A histidine in one helix of the target, a DUF2935 domain-containing protein from Bacillales, lay where two helices of an 85-residue minibinder met its surface. All structures and binding outcomes described here were computed, and none was measured.

Target sequence: MLFAYGPYQDLRTLDEMRFWKQQEEEHIDVIKELVKDLEPQFVEALDAWKESFTLVLNRITRDIETYIRMNGKSTPAMHQHVMEMARFSLEQSERFLQFLHQMRTTSKAIKGKPTLLTVIDHIARESEYFIGVLQVLKQ

Starting binder: QLEFIENIKDAEDFLRALDELLAEIREYGISVDDLEEYFDFFKEILKNLKDDEDIYNYLARELQRIYDHFLFHFFGDDYFRLFRI

Here is the predicted structure of the unmutated complex.
């Protein structure tokens, strides 16, 4: 319909980011719960990743609240902000994928445990899905 | 398609099937009826998996989150109205 989707594109982008960043944040806890004896350097890195995801989630939540207060209308300045957040979120997920690969290949706590390897790979596939969605939405 | 979910015997198969479902949705989308059928099918399989309790709990949470997210695509504007105060 003539109004429903054009003015809400930025809100849709924000909501996709909110969902997938929440998933990535929760995946930190999943890894820590499932991988017993995970090396301290990886636990510390996971804690840092979770904090980074939480900060992005908080910013996304504020932006969503702003759009709701404005009845879904975006200003040019707010649109630019959403695009900057999307770029940051995409790059953050790309760096997270690199971290997951490093952890998967070097952790002795994960080595030889096919189910844990599969869990890590699935987590990576979800971040890849999100990156793909954001790449389409930014066009 | 249905073939990737016929032989789910453990958590590894379950996760690979979910990955294939996500790839299918990314490429072609999904109808609400198909989403409901896949969700019911995965829930039934999950009841019969005999894996570590932590793995089982993860699979259950993951299935529910995937379902809730894609159910959103069918509520569209109504979902955004839930964000309106």
């Amino acid at each position: 319909m003539l109004f429903a989707y054009g003015p809400y594109q930025d809100l849709r982008t924000l909501d996709e980011m909110r969902f997938w960043k929440q998933q990535e944040e929760e995946h930190i806890d999943v890894i820590k719960e499932l991988v017993k004896d995970l090396e301290p350097q990886f636990v510390e890195a996971l804690d840092a990743w979770k904090e980074s995801f939480t900060l992005v989630l908080n910013r996304i939540t504020r932006d969503i609240e702003t759009y709701i207060r404005m009845n879904g209308k975006s200003t040019p300045a707010m649109h630019q902000h959403v695009m900057e957040m999307a770029r940051f979120s995409l790059e953050q997920s790309e760096r997270f994928l690199q971290f997951l690969h490093q952890m998967r290949t070097t952790s002795k706590a994960i080595k030889g445990k096919p189910t844990l390897l599969t869990v890590i790979d699935h987590i990576a596939r979800e971040s890849e899905y999100f990156i793909g969605v954001l790449q389409v939405l930014k066009q | 398609q249905l073939e990737f979910i016929e032989n789910i015997k453990d958590a590894e198969d379950f996760l690979r099937a979910l990955d294939e479902l996500l790839a299918e949705i990314r490429e072609y989308g999904i109808s609400v009826d198909d989403l409901e059928e896949y969700f019911d099918f995965f829930k039934e399989i999950l009841k019969n998996l005999k894996d570590d309790e932590d793995i089982y709990n993860y699979l259950a949470r993951e299935l529910q989150r995937i379902y809730d997210h894609f159910l959103f695509h069918f509520f569209g504007d109504d979902y955004f109205r839930l964000f309106r105060i």

This histidine, His122, touched Leu15, Leu18 and Asp19 from the binder's first helix and Glu62 from its third. Each variant was built from and compared with the working design, the best binder up to that point.

## Variant 1: Tyr58→Phe

Predicted affinity decreased following Tyr58→Phe, and the starting design was kept. In the third helix, Tyr58 had rested against target Val30, Leu34 and Val119. Phenylalanine lacks only the hydroxyl, so these nonpolar contacts did not explain the loss, and the variant could not be placed reliably.

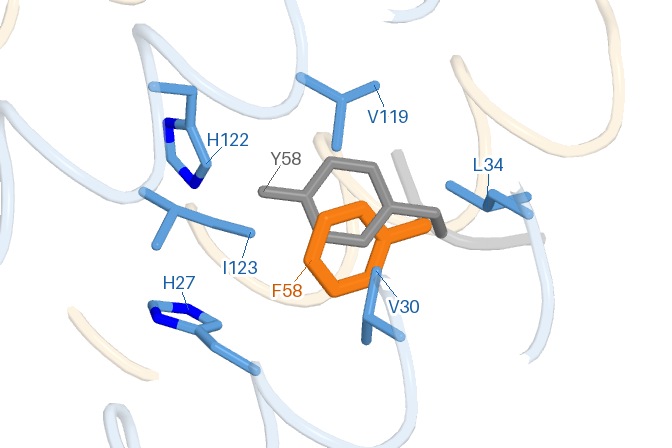
Tyr58→Phe, with the old side chain gray, the new one orange, and target residues including His27, Val30 and Val119 blue. Each close-up shows one of several predicted models, with close polar atoms joined by dashes; the discussion ignores those that don't recur across predictions.

## Variant 2: Asp19→Gly and Arg65→Asp

When Asp19→Gly and Arg65→Asp were applied, computed binding fell steeply. Asp19 had hydrogen-bonded to target His122, while Arg65 had hydrogen-bonded to target Gln23 and formed a salt bridge with Glu26. No dependable complex emerged, and either the missing side chain or the reversed charge could have been responsible.

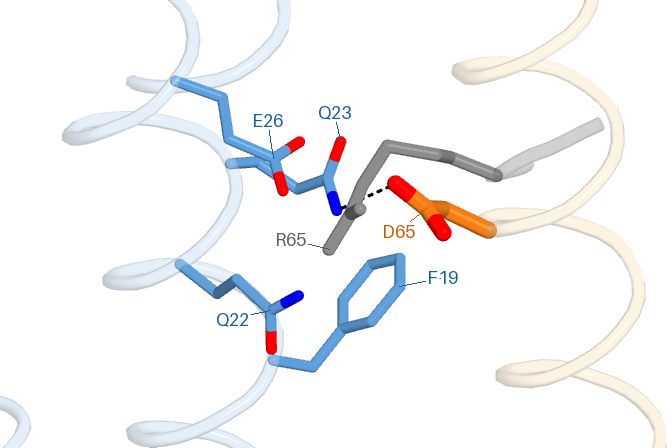
Arg65→Asp beside target Phe19, Gln23 and Glu26.

## Variant 3: Arg65→Lys and His73→Gln

The variant with Arg65→Lys and His73→Gln was predicted to bind far more avidly and became the working design. Lys65 preserved arginine's bonds to target Gln23 and Glu26 and also lay against Phe19. Further along the third helix, His73 had only grazed target Glu16, whereas Gln73 hydrogen-bonded to it and touched Met1. Binder Arg26 also gained a hydrogen bond to the backbone of target Gly132. Neither change could be credited separately.

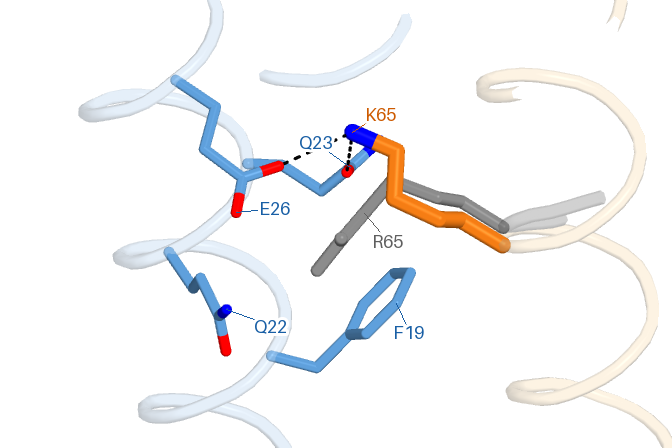
Arg65→Lys beside target Phe19, Gln23 and Glu26.

## Variant 4: Lys65→Asp

The expected effect of Lys65→Asp was much weaker binding. Aspartate still touched target Gln23 but lost the hydrogen bond, the Phe19 contact and the Glu26 salt bridge. A short acid now faced another acid, suggesting that this position needed length and positive charge.

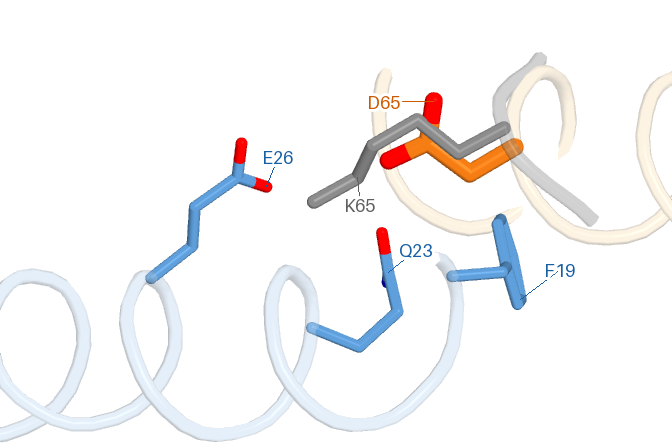
Lys65→Asp with target Phe19, Gln23 and Glu26.

## Variant 5: Leu15→Ala and Gln73→Arg

Modelled affinity decreased sharply following Leu15→Ala and Gln73→Arg. In the first helix, Leu15 had nestled against target Thr118, Val119 and His122, a surface alanine is probably too small to cover. Arginine may also have disturbed the bond from position 73 to target Glu16, but no trustworthy structure was available to tell.

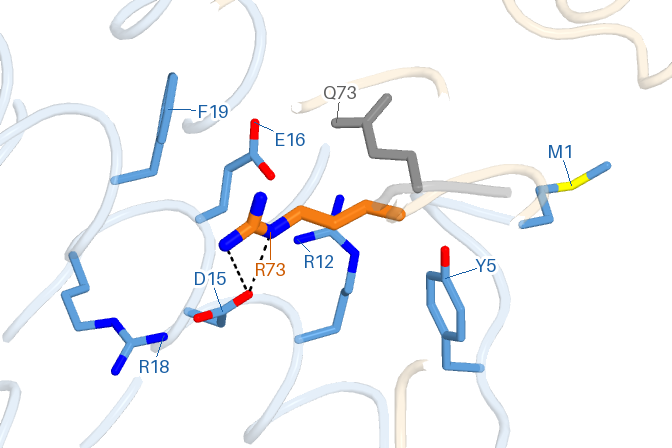
Gln73→Arg among target Met1, Arg12 and Glu16.

## Variant 6: Gln73→Ile and Ile85→Val

With Gln73→Ile and Ile85→Val applied, predicted binding dropped greatly. Ile73, whose side chain cannot hydrogen-bond, left target Glu16 and Met1 for Arg12, while the terminal Val85 picked up target Asn71. The binder shifted, and its Glu12 lost hold of target Pro114 and Thr115. The missing Glu16 bond was a plausible cause, though not an isolated one.

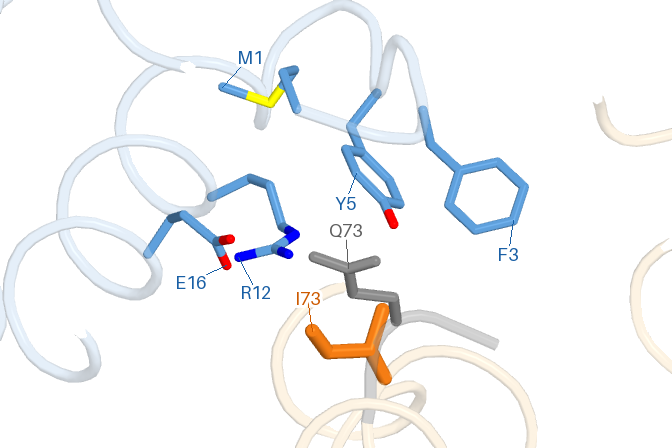
Gln73→Ile among target Met1, Arg12 and Glu16.

## Variant 7: Glu12→Tyr and Ile85→Val

The variant with Glu12→Tyr and Ile85→Val was expected to bind far less avidly than the working design. Its placement was uncertain. Glu12 had hydrogen-bonded to both the backbone and side chain of target Thr115, whereas Ile85 had no lasting partner. Suspicion therefore fell on tyrosine, which could hardly reproduce the grip of a carboxylate.

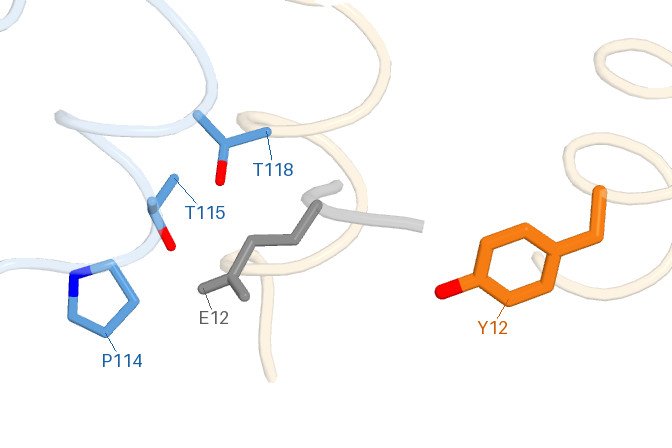
Glu12→Tyr, overlaid on the earlier design's pose, near target Pro114, Thr115 and Thr118.

## Variant 8: Tyr58→Phe

The computed effect of Tyr58→Phe, now in the presence of Lys65 and Gln73, was much weaker binding. The ring kept target Val30 and Val119, left Leu34 and met His27 and His122. The binder moved, breaking its Glu12 bonds to target Thr115. Why the hydroxyl mattered was unclear, since it had no hydrogen bond to the target.

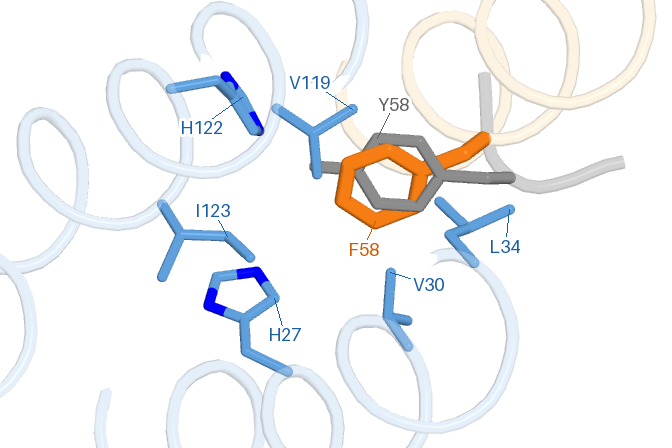
Tyr58→Phe with target His27, Val30, Leu34 and Val119.

## Variant 9: Arg26→Lys and Tyr58→Phe

Predicted affinity decreased greatly following Arg26→Lys and Tyr58→Phe. Lys26, in the first helix, lost arginine's contacts with target Tyr129 and Gly132, and Phe58 exchanged target Leu34 for His27 as the binder shifted. Phe58 alone had produced a large loss, so lysine's share was unknown.

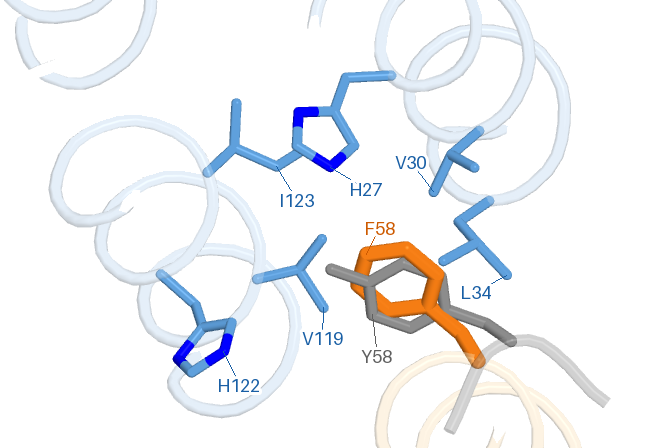
Tyr58→Phe beside target His27, Val30 and Val119.

## Variant 10: Glu62→Asp

When Glu62→Asp was applied, modelled binding went up, and the change entered the working design. The shorter acid kept its hydrogen bonds to target Gln23 and His122 but no longer pressed against the histidine. It remained near target Glu126, so the like charges were still neighbours. Binder Tyr58 traded target Leu34 and Val119 for a hydrogen bond to His27, and binder Ile25 reached target Tyr129. Removing one methylene may have let both helices settle more comfortably.

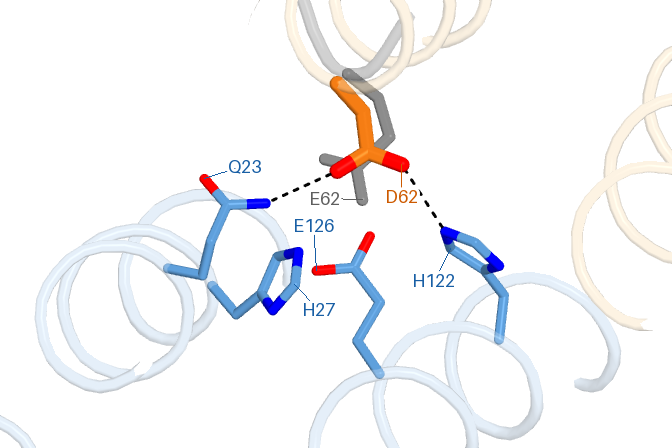
Glu62→Asp among target Gln23, His27, His122 and Glu126.

## Variant 11: Arg26→Leu

The Arg26→Leu variant was predicted to bind about as well as the working design and was not adopted. Leucine lost the hydrogen bond to target Gly132 but lay against Tyr129, Gly132 and Val133, while binder Leu22 joined it on Tyr129. Added nonpolar contact apparently offset the lost bond.

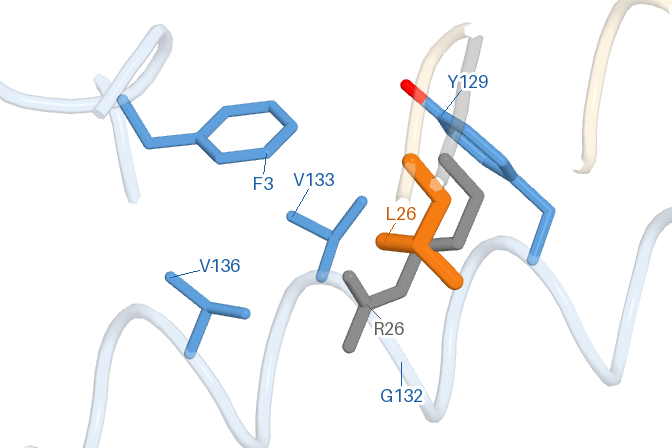
Arg26→Leu near target Tyr129, Gly132 and Val133.

## Variant 12: Leu18→Met and Glu20→Asp

The expected effect of Leu18→Met and Glu20→Asp was far weaker binding. Leu18 had leaned on target His122, whereas Glu20 had no persistent contact. Neither replacement engaged the target, and the displaced binder lost its Glu12 bonds to target Thr115. Flexible methionine may have fitted less well than branched leucine, although aspartate also favors helices less than glutamate does.

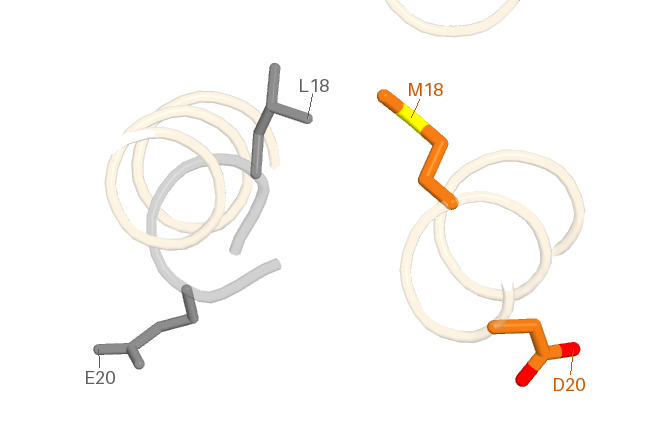
Leu18→Met and Glu20→Asp, with the old binder overlaid on the new pose and no target residue near enough to draw.

## Variant 13: Phe80→Gln

Computed affinity was roughly maintained following Phe80→Gln, and the working design kept phenylalanine. Late in the third helix, the ring had covered target Tyr8, Leu11 and Arg12, whereas glutamine found no stable partner. This peripheral packing seemed to contribute little.

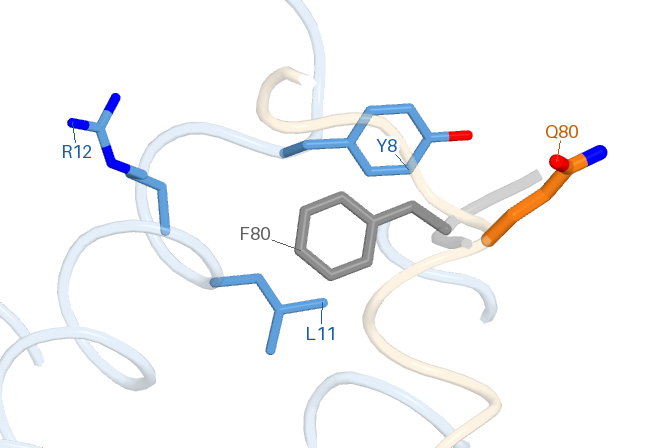
Phe80→Gln beside target Tyr8, Leu11 and Arg12.

## Variant 14: Asp54→Lys and Phe80→Gln

With Asp54→Lys and Phe80→Gln applied, predicted binding stayed about level, and neither was retained. Early in the third helix, Asp54 had paired with target Lys36 while sitting near Glu33. Lys54 simply touched Glu33, so an attraction and a repulsion vanished together, perhaps cancelling. Gln80 hydrogen-bonded to target Tyr8, and binder Tyr79 took over the contacts with target Leu11 and Arg12.

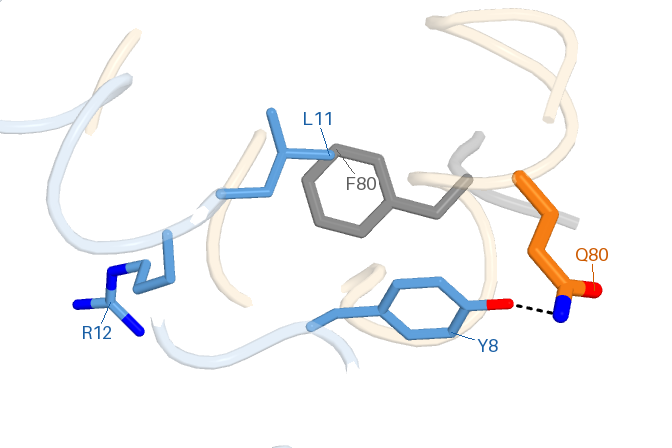
Phe80→Gln with target Tyr8, Leu11 and Arg12.

## Variant 15: Asp19→Gly and Ile30→Val

The variant with Asp19→Gly and Ile30→Val was expected to bind far less avidly. Gly19 lost aspartate's contacts with target His122 and Arg125, while Val30, at a previously unengaged loop position, met target Met1 as the binder shifted. Glycine removed a hydrogen bond and may also have loosened the first helix.

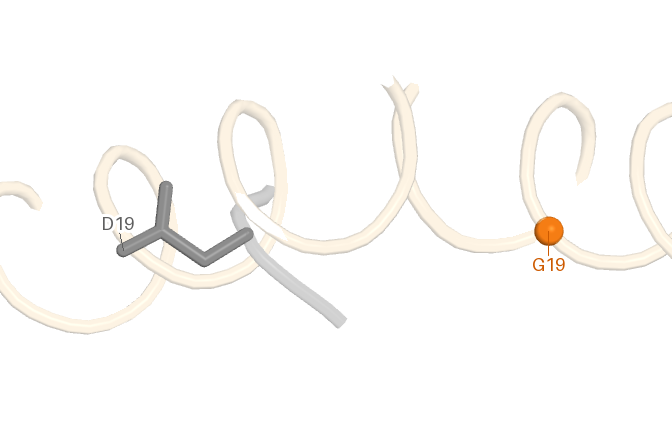
Asp19→Gly, with the old binder superimposed on the new pose and no target residue within drawing range.

## Variant 16: Asp19→Gly and Phe80→Gln

The modelled effect of Asp19→Gly and Phe80→Gln was much weaker binding. Neither new residue held the target, and the binder again moved, losing its Glu12 bonds to target Thr115. Because Phe80→Gln alone had been tolerated, the result implicated the loss of Asp19, presumably through its bond to target His122 or the stability of its helix.

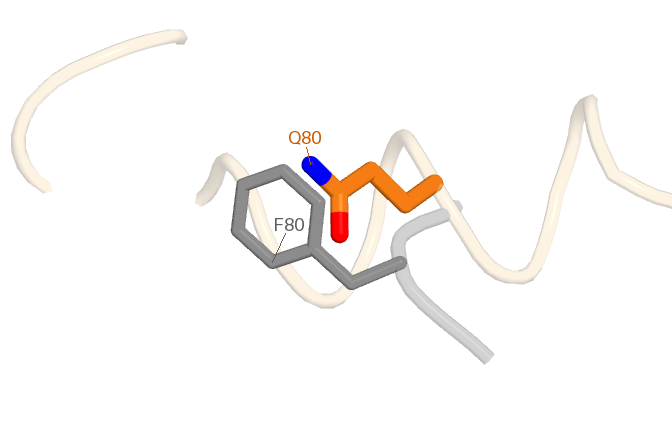
Phe80→Gln, with the old binder overlaid on the new pose and no target residue close enough to show.

## Variant 17: Arg26→Phe and Tyr58→Phe

Predicted affinity was about unchanged following Arg26→Phe and Tyr58→Phe, so the working design stood. Phe26 gave up the bond to target Gly132 but spread across Phe3, Tyr129, Gly132 and Val133. Phe58 lost target His27 and gained Val119, while binder Asp62 acquired a hydrogen bond to His27. That substitute bond, or the broader packing at position 26, might explain why Phe58 was tolerated here but not earlier.

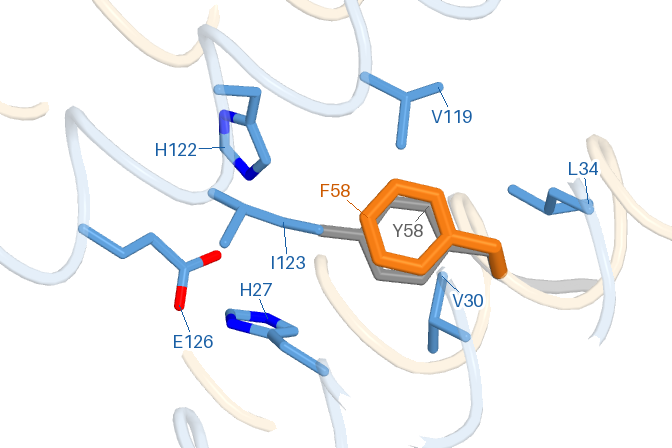
Tyr58→Phe among target His27, Val30, Val119 and His122.

## Variant 18: Arg26→Phe and Phe80→Gln

When Arg26→Phe and Phe80→Gln were applied, computed binding stayed roughly flat, and neither was kept. Phe26 exchanged the hydrogen bond to target Gly132 for added contact with Val133. Gln80 bonded to target Tyr8, leaving Leu11 and Arg12 to binder Tyr79. Both positions appeared to accept alternative chemistry without benefit.

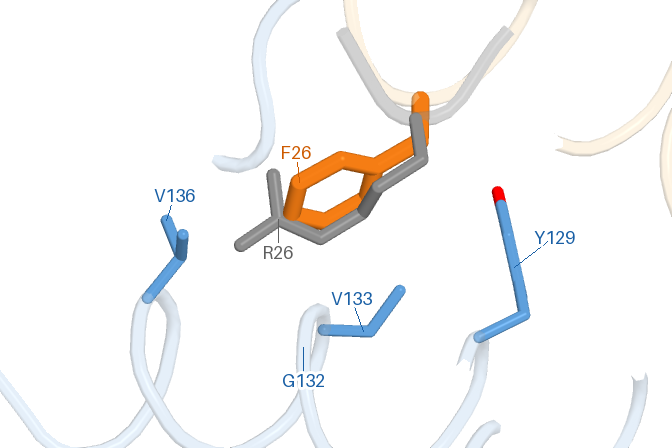
Arg26→Phe near target Tyr129, Gly132, Val133 and Val136.

## The resulting design

The best design was variant 10, carrying Glu62→Asp, Arg65→Lys and His73→Gln. It was predicted to bind far better than the start, with a confidently modelled interface.

Final binder: QLEFIENIKDAEDFLRALDELLAEIREYGISVDDLEEYFDFFKEILKNLKDDEDIYNYLARDLQKIYDHFLFQFFGDDYFRLFRI

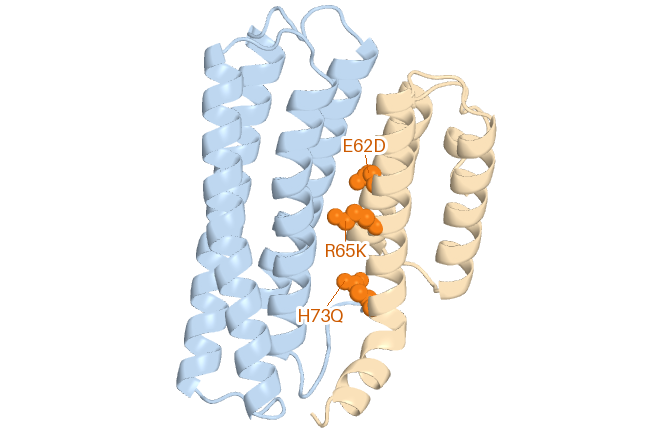
The whole final complex, with the target pale blue, the binder pale orange and the side chains changed from the start as orange spheres.

The predictions favored a binder that enclosed target His122 between two helices. On the first, they favored Glu12 for hydrogen bonds to target Thr115, leucines at 15 and 18 against His122, and Asp19 bonded to it, although this evidence came from paired changes. On the third, they favored a short acid at 62 bridging target Gln23 and His122, a long positive side chain at 65 facing target Glu26, and probably a neutral hydrogen-bond donor at 73 for target Glu16. Tyrosine was the safer ring at 58, since phenylalanine was tolerated only alongside Asp62 and Phe26.

Binder positions 26, 54 and 80 allowed some latitude. The changes to avoid were an acid at 65 and glycine at 19 and, less certainly, replacement of Glu12, Leu15 or Leu18, or isoleucine or arginine at 73.